# Tuning a minibinder against a VapC toxin

The surface this binder covers is mostly helical, with greasy side chains set among polar and charged ones. It belongs to a VapC family toxin from a type II toxin-antitoxin system of Sphingomonas, and the sequence shown may be just one domain of that protein.

Target: MVDSNVLIDVFNRDPQWLDWSRAQIQRLNDDGHELVVNHVIVAEIATNFSSVGEMRDMLDQLDIEILPLNEDVAFAAGRAFRDYRRAHRERDAILADFLIGGQAATLSAPILTRDQSLYRRYFPDLTLITPETHHG

Starting binder, 79 residues: SEEEERIYREILKAMREAKTLVEFKREVREMFMSGGGVSIEIVREMIEIAEEQRRKLPEDAEEIEKVIEKWEHTLRLLQ

All structures and binding effects here are computed, and none of these binders has been made or tested.

The target's helices present hydrophobic Val10, Ile25, Met58 and Leu62, polar Gln26, Asn29 and Gln61, and charged Arg22, Asp30, Asp57 and Asp60. Its Arg13 and Asp63 lie in loops. Each trial makes substitutions in the binder and is compared with the running best, initially the starting design.

## Trial 1: Phe32 to Leu, Met33 to Tyr

The pair is predicted to impair binding severely. In binder helix 2, Phe32 rests on the target's Met58 and Gln61, while Met33 nestles among its Val10, Arg22, Ile25, Gln26 and Leu62. Leucine offers less surface, and a rigid tyrosine may not fit where flexible methionine does, but the variant has no reliable placement in which to check this.

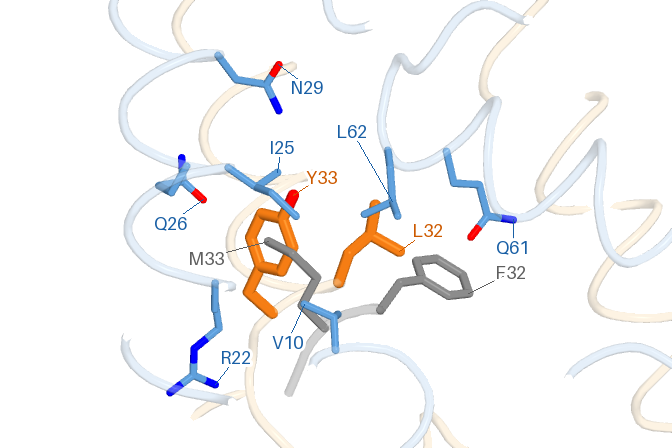
Met33 to Tyr and Phe32 to Leu near target Val10, Ile25, Gln61 and Leu62, with old side chains gray, new ones orange and target residues blue. The close-ups each come from a single predicted structure, whose polar contacts are dashed; the text goes by what most predictions agree on, which may be fewer bonds.

## Trial 2: Lys25 to Asn, Arg29 to Met, Gly35 to Pro

Predicted binding is far weaker, and the binder's position becomes uncertain. Lys25 and Arg29, both in helix 2, form salt bridges with the target's Asp63, and Arg29 also reaches its Asp30. Neutral replacements cannot keep these bridges, and proline may constrain the loop at position 35.

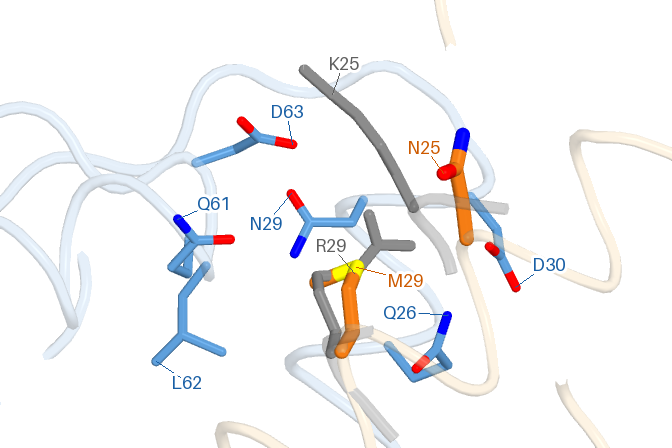
Arg29 to Met and Lys25 to Asn near target Gln26, Asp30 and Asp63.

## Trial 3: Glu4 to Met, Arg29 to His, Phe32 to Ile

This variant is a poorer predicted binder. Met4, in helix 1, loses glutamate's salt bridge to the target's Arg13. His29 hydrogen-bonds to the target's Asn29 and Asp63 but lacks arginine's salt bridges, and Ile32 trades the target's Met58 for Leu62. The shorter side chains at 29 and 32 seem to be only partial stand-ins.

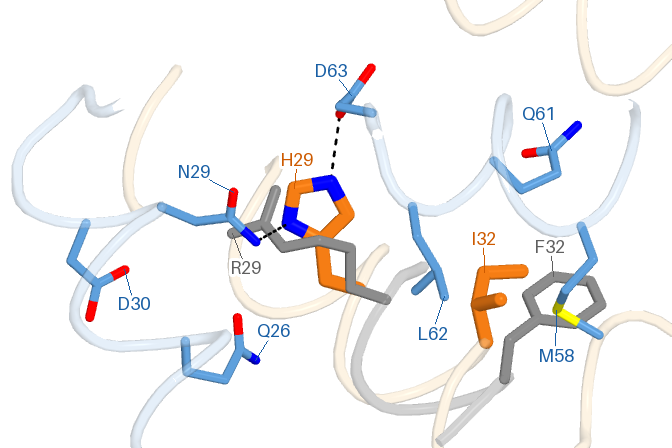
Arg29 to His and Phe32 to Ile near target Asn29, Met58, Leu62 and Asp63.

## Trial 4: Lys25 to Val, Ser34 to Glu, Gly35 to Ala

The modelled interaction gets much weaker, leaving no trustworthy arrangement. Valine cannot keep Lys25's salt bridge to the target's Asp63. Ser34, in the loop, hydrogen-bonds to the target's Arg13 and Arg22. Glutamate might seem a good partner for them, but its bulk, or the loss of flexible Gly35, could disturb the loop.

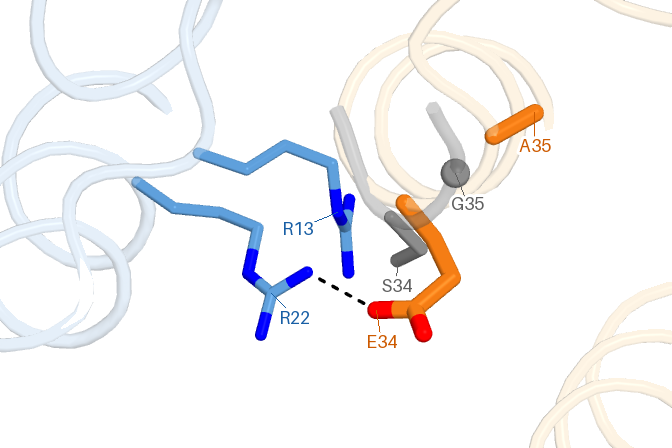
Ser34 to Glu and Gly35 to Ala beside target Arg13 and Arg22.

## Trial 5: Lys25 to Asn, Arg26 to Tyr, Arg29 to Thr

The result is a large predicted loss, with no dependable docking. All these helix 2 residues originally pair with the target's Asp30 or Asp63, so the change probably strips away the charge that complements this acidic area.

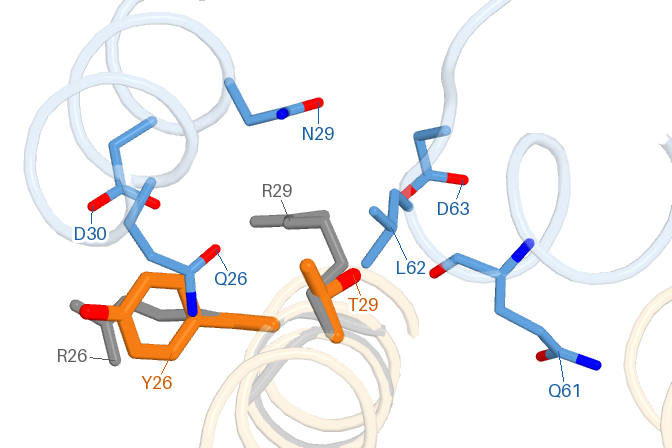
Arg29 to Thr and Arg26 to Tyr, laid onto the earlier pose, near target Gln26, Asp30 and Asp63.

## Trial 6: Arg26 to Glu, Gly35 to Tyr, Trp71 to Tyr

Predicted binding weakens sharply, and the complex is poorly defined. Replacing Arg26 puts a negative charge where a positive one pairs with the target's Asp30, making repulsion a plausible cause. Gly35 and Trp71, the latter in helix 4, only graze the target, though changing them could alter the binder's shape.

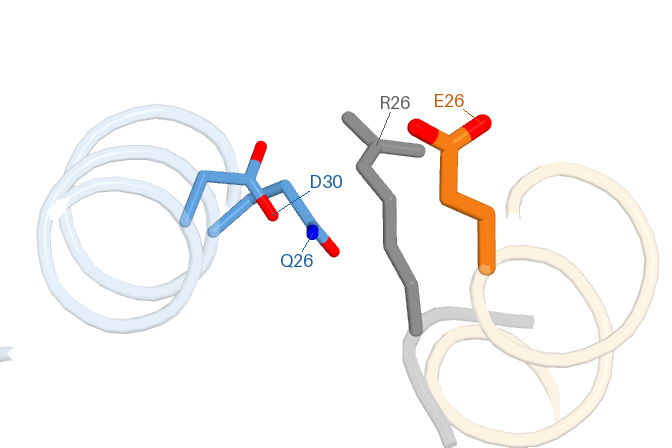
Arg26 to Glu beside target Gln26 and Asp30.

## Trial 7: Glu4 to Gly, Val28 to Asp, Phe32 to Leu

This is a much poorer predicted binder, without a credible bound position. Glycine removes Glu4's salt bridge to the target's Arg13, and position 32 loses its ring. Val28 only brushes the target's Gln61, but aspartate there adds negative charge facing an already acidic region.

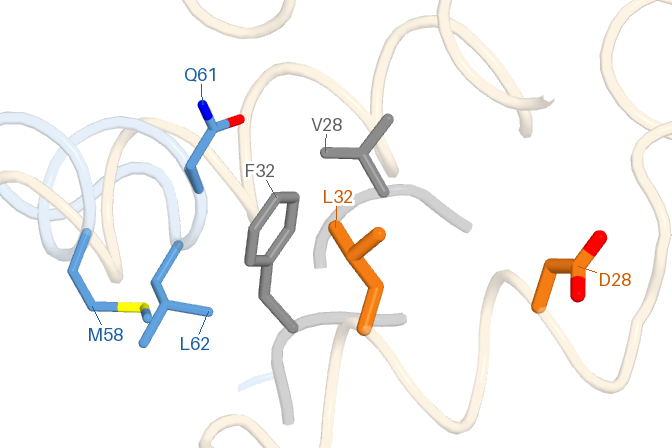
Phe32 to Leu and Val28 to Asp, laid onto the earlier pose, near target Met58, Gln61 and Leu62.

## Trial 8: Glu72 to Lys, His73 to Asn

Predicted binding is essentially unchanged. Neither helix 4 position holds a steady contact with the target before or after, which may be why even a charge reversal matters little. The starting design remains the running best.

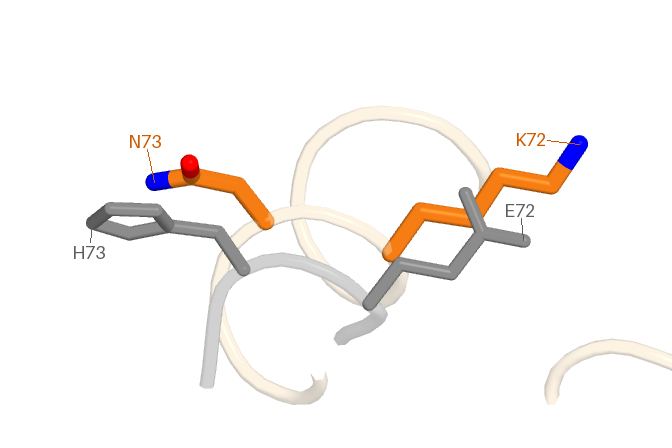
Glu72 to Lys and His73 to Asn, with no target residue close enough to draw.

## Trial 9: Arg29 to Val, Met33 to Asn, Trp71 to Lys

These substitutions are predicted to impair binding greatly, and the binder finds no convincing seat. Valine cannot reproduce Arg29's salt bridges, while asparagine is short and polar for the partly hydrophobic hollow Met33 fills. The effect of Lys71 cannot be separated from these.

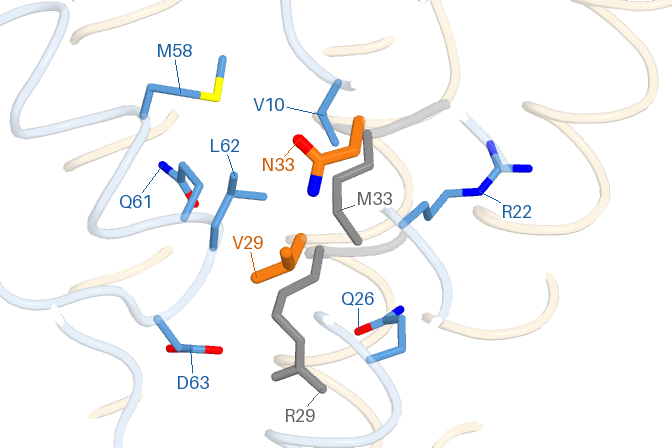
Met33 to Asn and Arg29 to Val, laid onto the earlier pose, near target Val10, Leu62 and Asp63.

## Trial 10: Val28 to Ser, Gly35 to Asp

Predicted binding is stronger. Where Gly35 merely skims the target's Arg13, Asp35 lies against it and forms a salt bridge, and Met33 gains a backbone hydrogen bond to the same arginine. Ser28 has no steady target contact, so the new charge pair is the likelier cause. Both substitutions enter the running best.

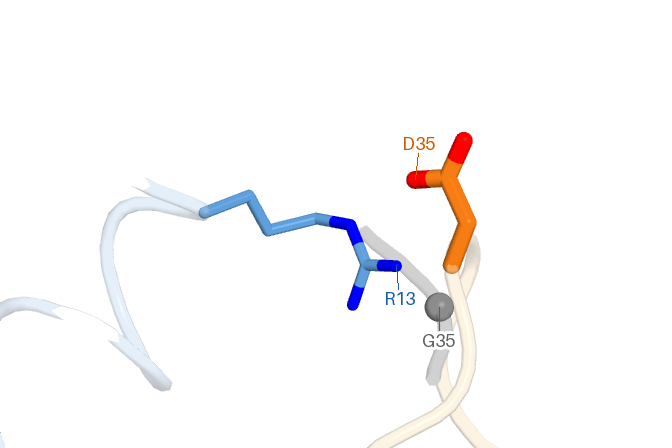
Gly35 to Asp beside target Arg13.

## Trial 11: Val22 to Ile, Arg29 to Ile, Phe32 to Arg

A large predicted loss follows, with the binding geometry unresolved. Ile22 is a mild change to a helix 2 residue touching the target's Asp30. More probably, the damage comes from losing Arg29's polar network or from putting a charge where Phe32 leans on the target's Gln61.

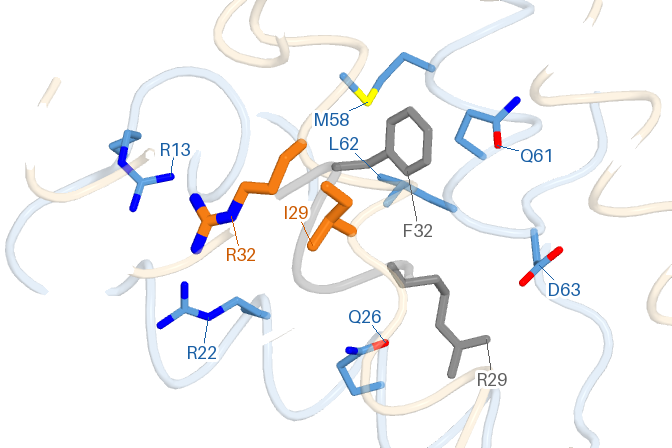
Arg29 to Ile and Phe32 to Arg, laid onto the earlier pose, near target Gln26, Gln61 and Asp63.

## Trial 12: Glu30 to Met, Phe32 to His, Met33 to Leu

The modelled interaction gets far weaker. His32 still touches the target's Gln61, and Leu33 occupies methionine's hollow. However, Met30 loses glutamate's hydrogen bond to the target's Gln26, and both position 33 and Asp35 let go of its Arg13. Since Glu4 and Ser34 pick up that arginine, the contacts only partly explain so large a drop.

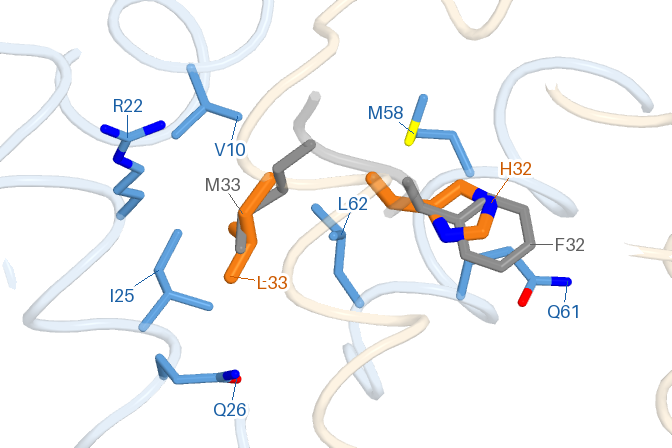
Met33 to Leu and Phe32 to His near target Val10, Ile25, Gln61 and Leu62.

## Trial 13: Asp35 to Tyr, Thr74 to Glu

The variant is a poorer predicted binder. Tyr35 gives up the salt bridge to the target's Arg13. In helix 4, Thr74 hydrogen-bonds to the target's Asp57 and Gln61, whereas Glu74 brings a like charge close to Asp57. Nearby, Lys70 loses its salt bridge to the target's Asp63. Either substitution could be responsible.

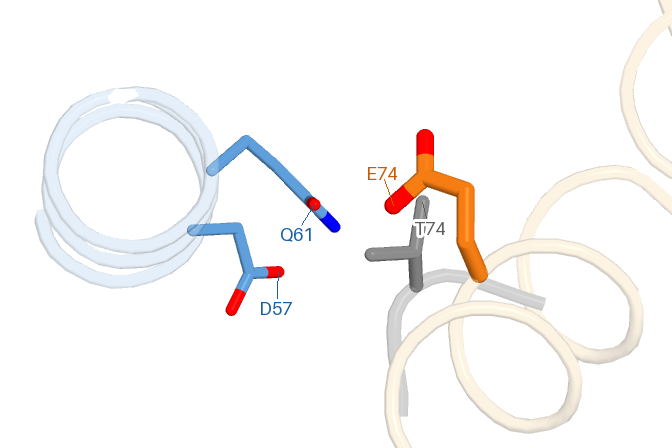
Thr74 to Glu beside target Asp57 and Gln61.

## Trial 14: Ala14 to Leu, Val22 to Lys, Trp71 to Leu

This set is predicted to improve binding. Lys22 keeps valine's contact with the target's Asp30 and adds a hydrogen bond to its backbone, plausibly helped by lysine's reach. Leu71 gives up tryptophan's hydrogen bond to the target's Gln61, and position 14, in helix 1, stays clear of the interface. Credit cannot be divided, and all three carry forward.

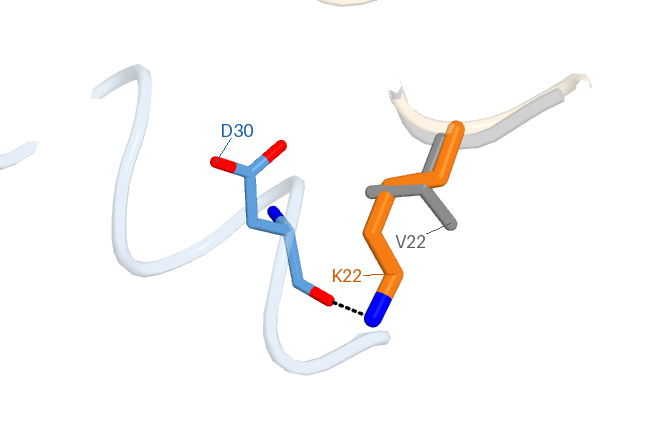
Val22 to Lys beside target Asp30.

## Trial 15: Asp35 to Gly, Leu71 to Arg, His73 to Asn

Predicted binding is weaker. Restoring glycine removes the salt bridge to the target's Arg13, again suggesting that Asp35 is useful. His73 now contacts the target's Asp57, and asparagine keeps the hydrogen bond but loses the packing. Arg71, like leucine, only grazes the target's Gln61.

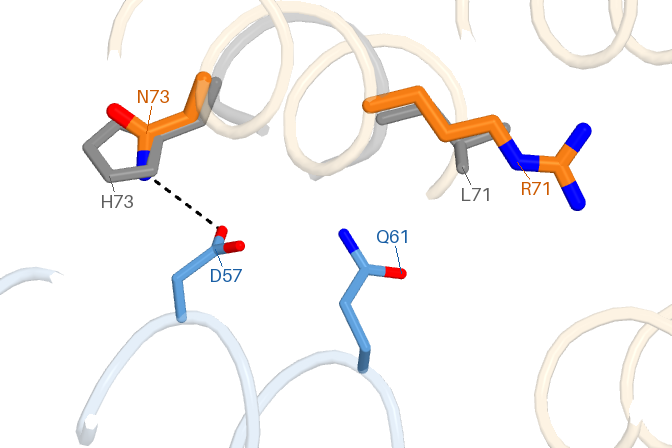
His73 to Asn and Leu71 to Arg near target Asp57 and Gln61.

## Trial 16: Lys22 to Val, Phe32 to Gln, Leu71 to Met

The modelled interaction gets much weaker, and the binder cannot be placed reliably. Val22 forfeits the hydrogen bond to the target's Asp30, but earlier designs dock well with valine, and position 71 hardly meets the target. That casts suspicion on swapping Phe32's hydrophobic ring for a polar amide.

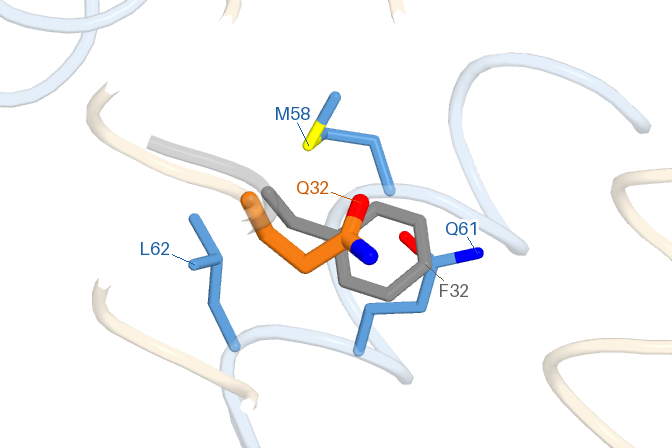
Phe32 to Gln near target Met58, Gln61 and Leu62.

## Trial 17: Arg26 to Thr, Thr74 to Arg

Predicted binding stays about level. Thr26 replaces a salt bridge to the target's Asp30 with a hydrogen bond. Arg74 makes the opposite trade, exchanging hydrogen bonds to the target's Asp57 and Gln61 for a salt bridge with Asp57. The effects may cancel or may both be small, and neither substitution is kept.

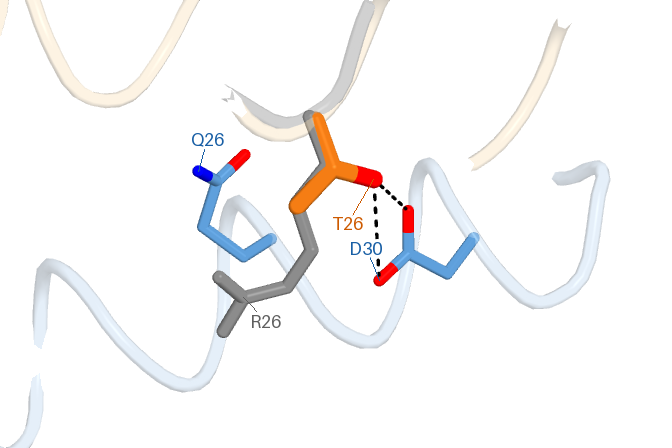
Arg26 to Thr beside target Gln26 and Asp30.

## Trial 18: Tyr8 to Lys, Lys56 to Glu, Glu65 to Gln

The outcome is a predicted gain, and all three join the running best. These positions, in helices 1, 3 and 4, have no steady target contact before or after, and Ser34 even loses a backbone hydrogen bond to the target's Arg13. The contacts do not explain the gain, though an effect on the binder's own fold is possible.

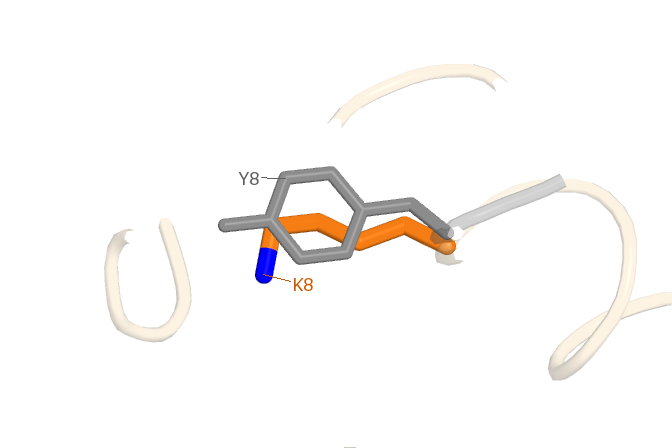
Tyr8 to Lys, with no target residue close enough to draw.

## The resulting design

The best design overall combines the substitutions of trials 10, 14 and 18. It is a far better predicted binder than the start, with a confidently modelled interface.

Final binder: SEEEERIKREILKLMREAKTLKEFKRESREMFMSDGGVSIEIVREMIEIAEEQRRELPEDAEEIQKVIEKLEHTLRLLQ

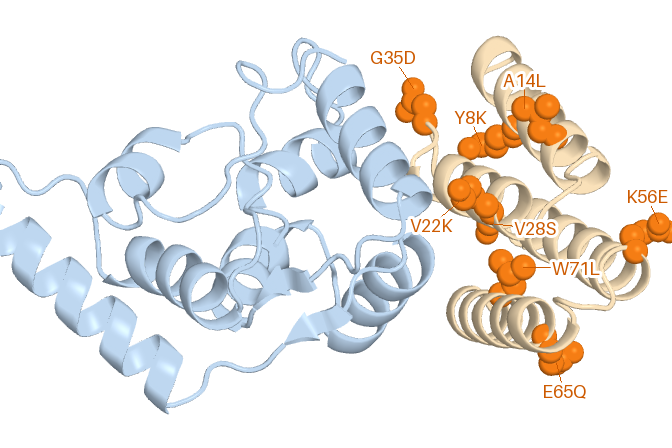
The whole final complex, with the target pale blue, the binder pale orange and side chains that differ from the start as orange spheres.

## What this target wants from a binder

Because every trial changes several residues, these preferences are inferences. The predictions favor a hydrophobic core on binder helix 2: flexible Met33 in the hollow around the target's Val10, Ile25 and Leu62, and aromatic Phe32 against its Gln61. Beside them, Arg29 spans the target's Asp30 and Asp63. Every variant replacing any of these binder residues is a poorer predicted binder.

Around that core, the predictions favor complementary charge. The target's Asp30 suits Lys22 and Arg26, although threonine at 26 is tolerated alongside Arg74. The target's Arg22 and Arg13 suit the acidic Glu30 and Asp35, respectively. On binder helix 4, Lys70 pairs with the target's Asp60 and Asp63, while His73 and Thr74 hydrogen-bond to its Asp57 and Leu77 rests against it.

The changes to avoid, as predicted, are acidic side chains at binder positions 26 and 74, shorter or neutral ones at 29, smaller or polar ones at 32, bulky or polar ones at 33, and loss of the negative charge at 35.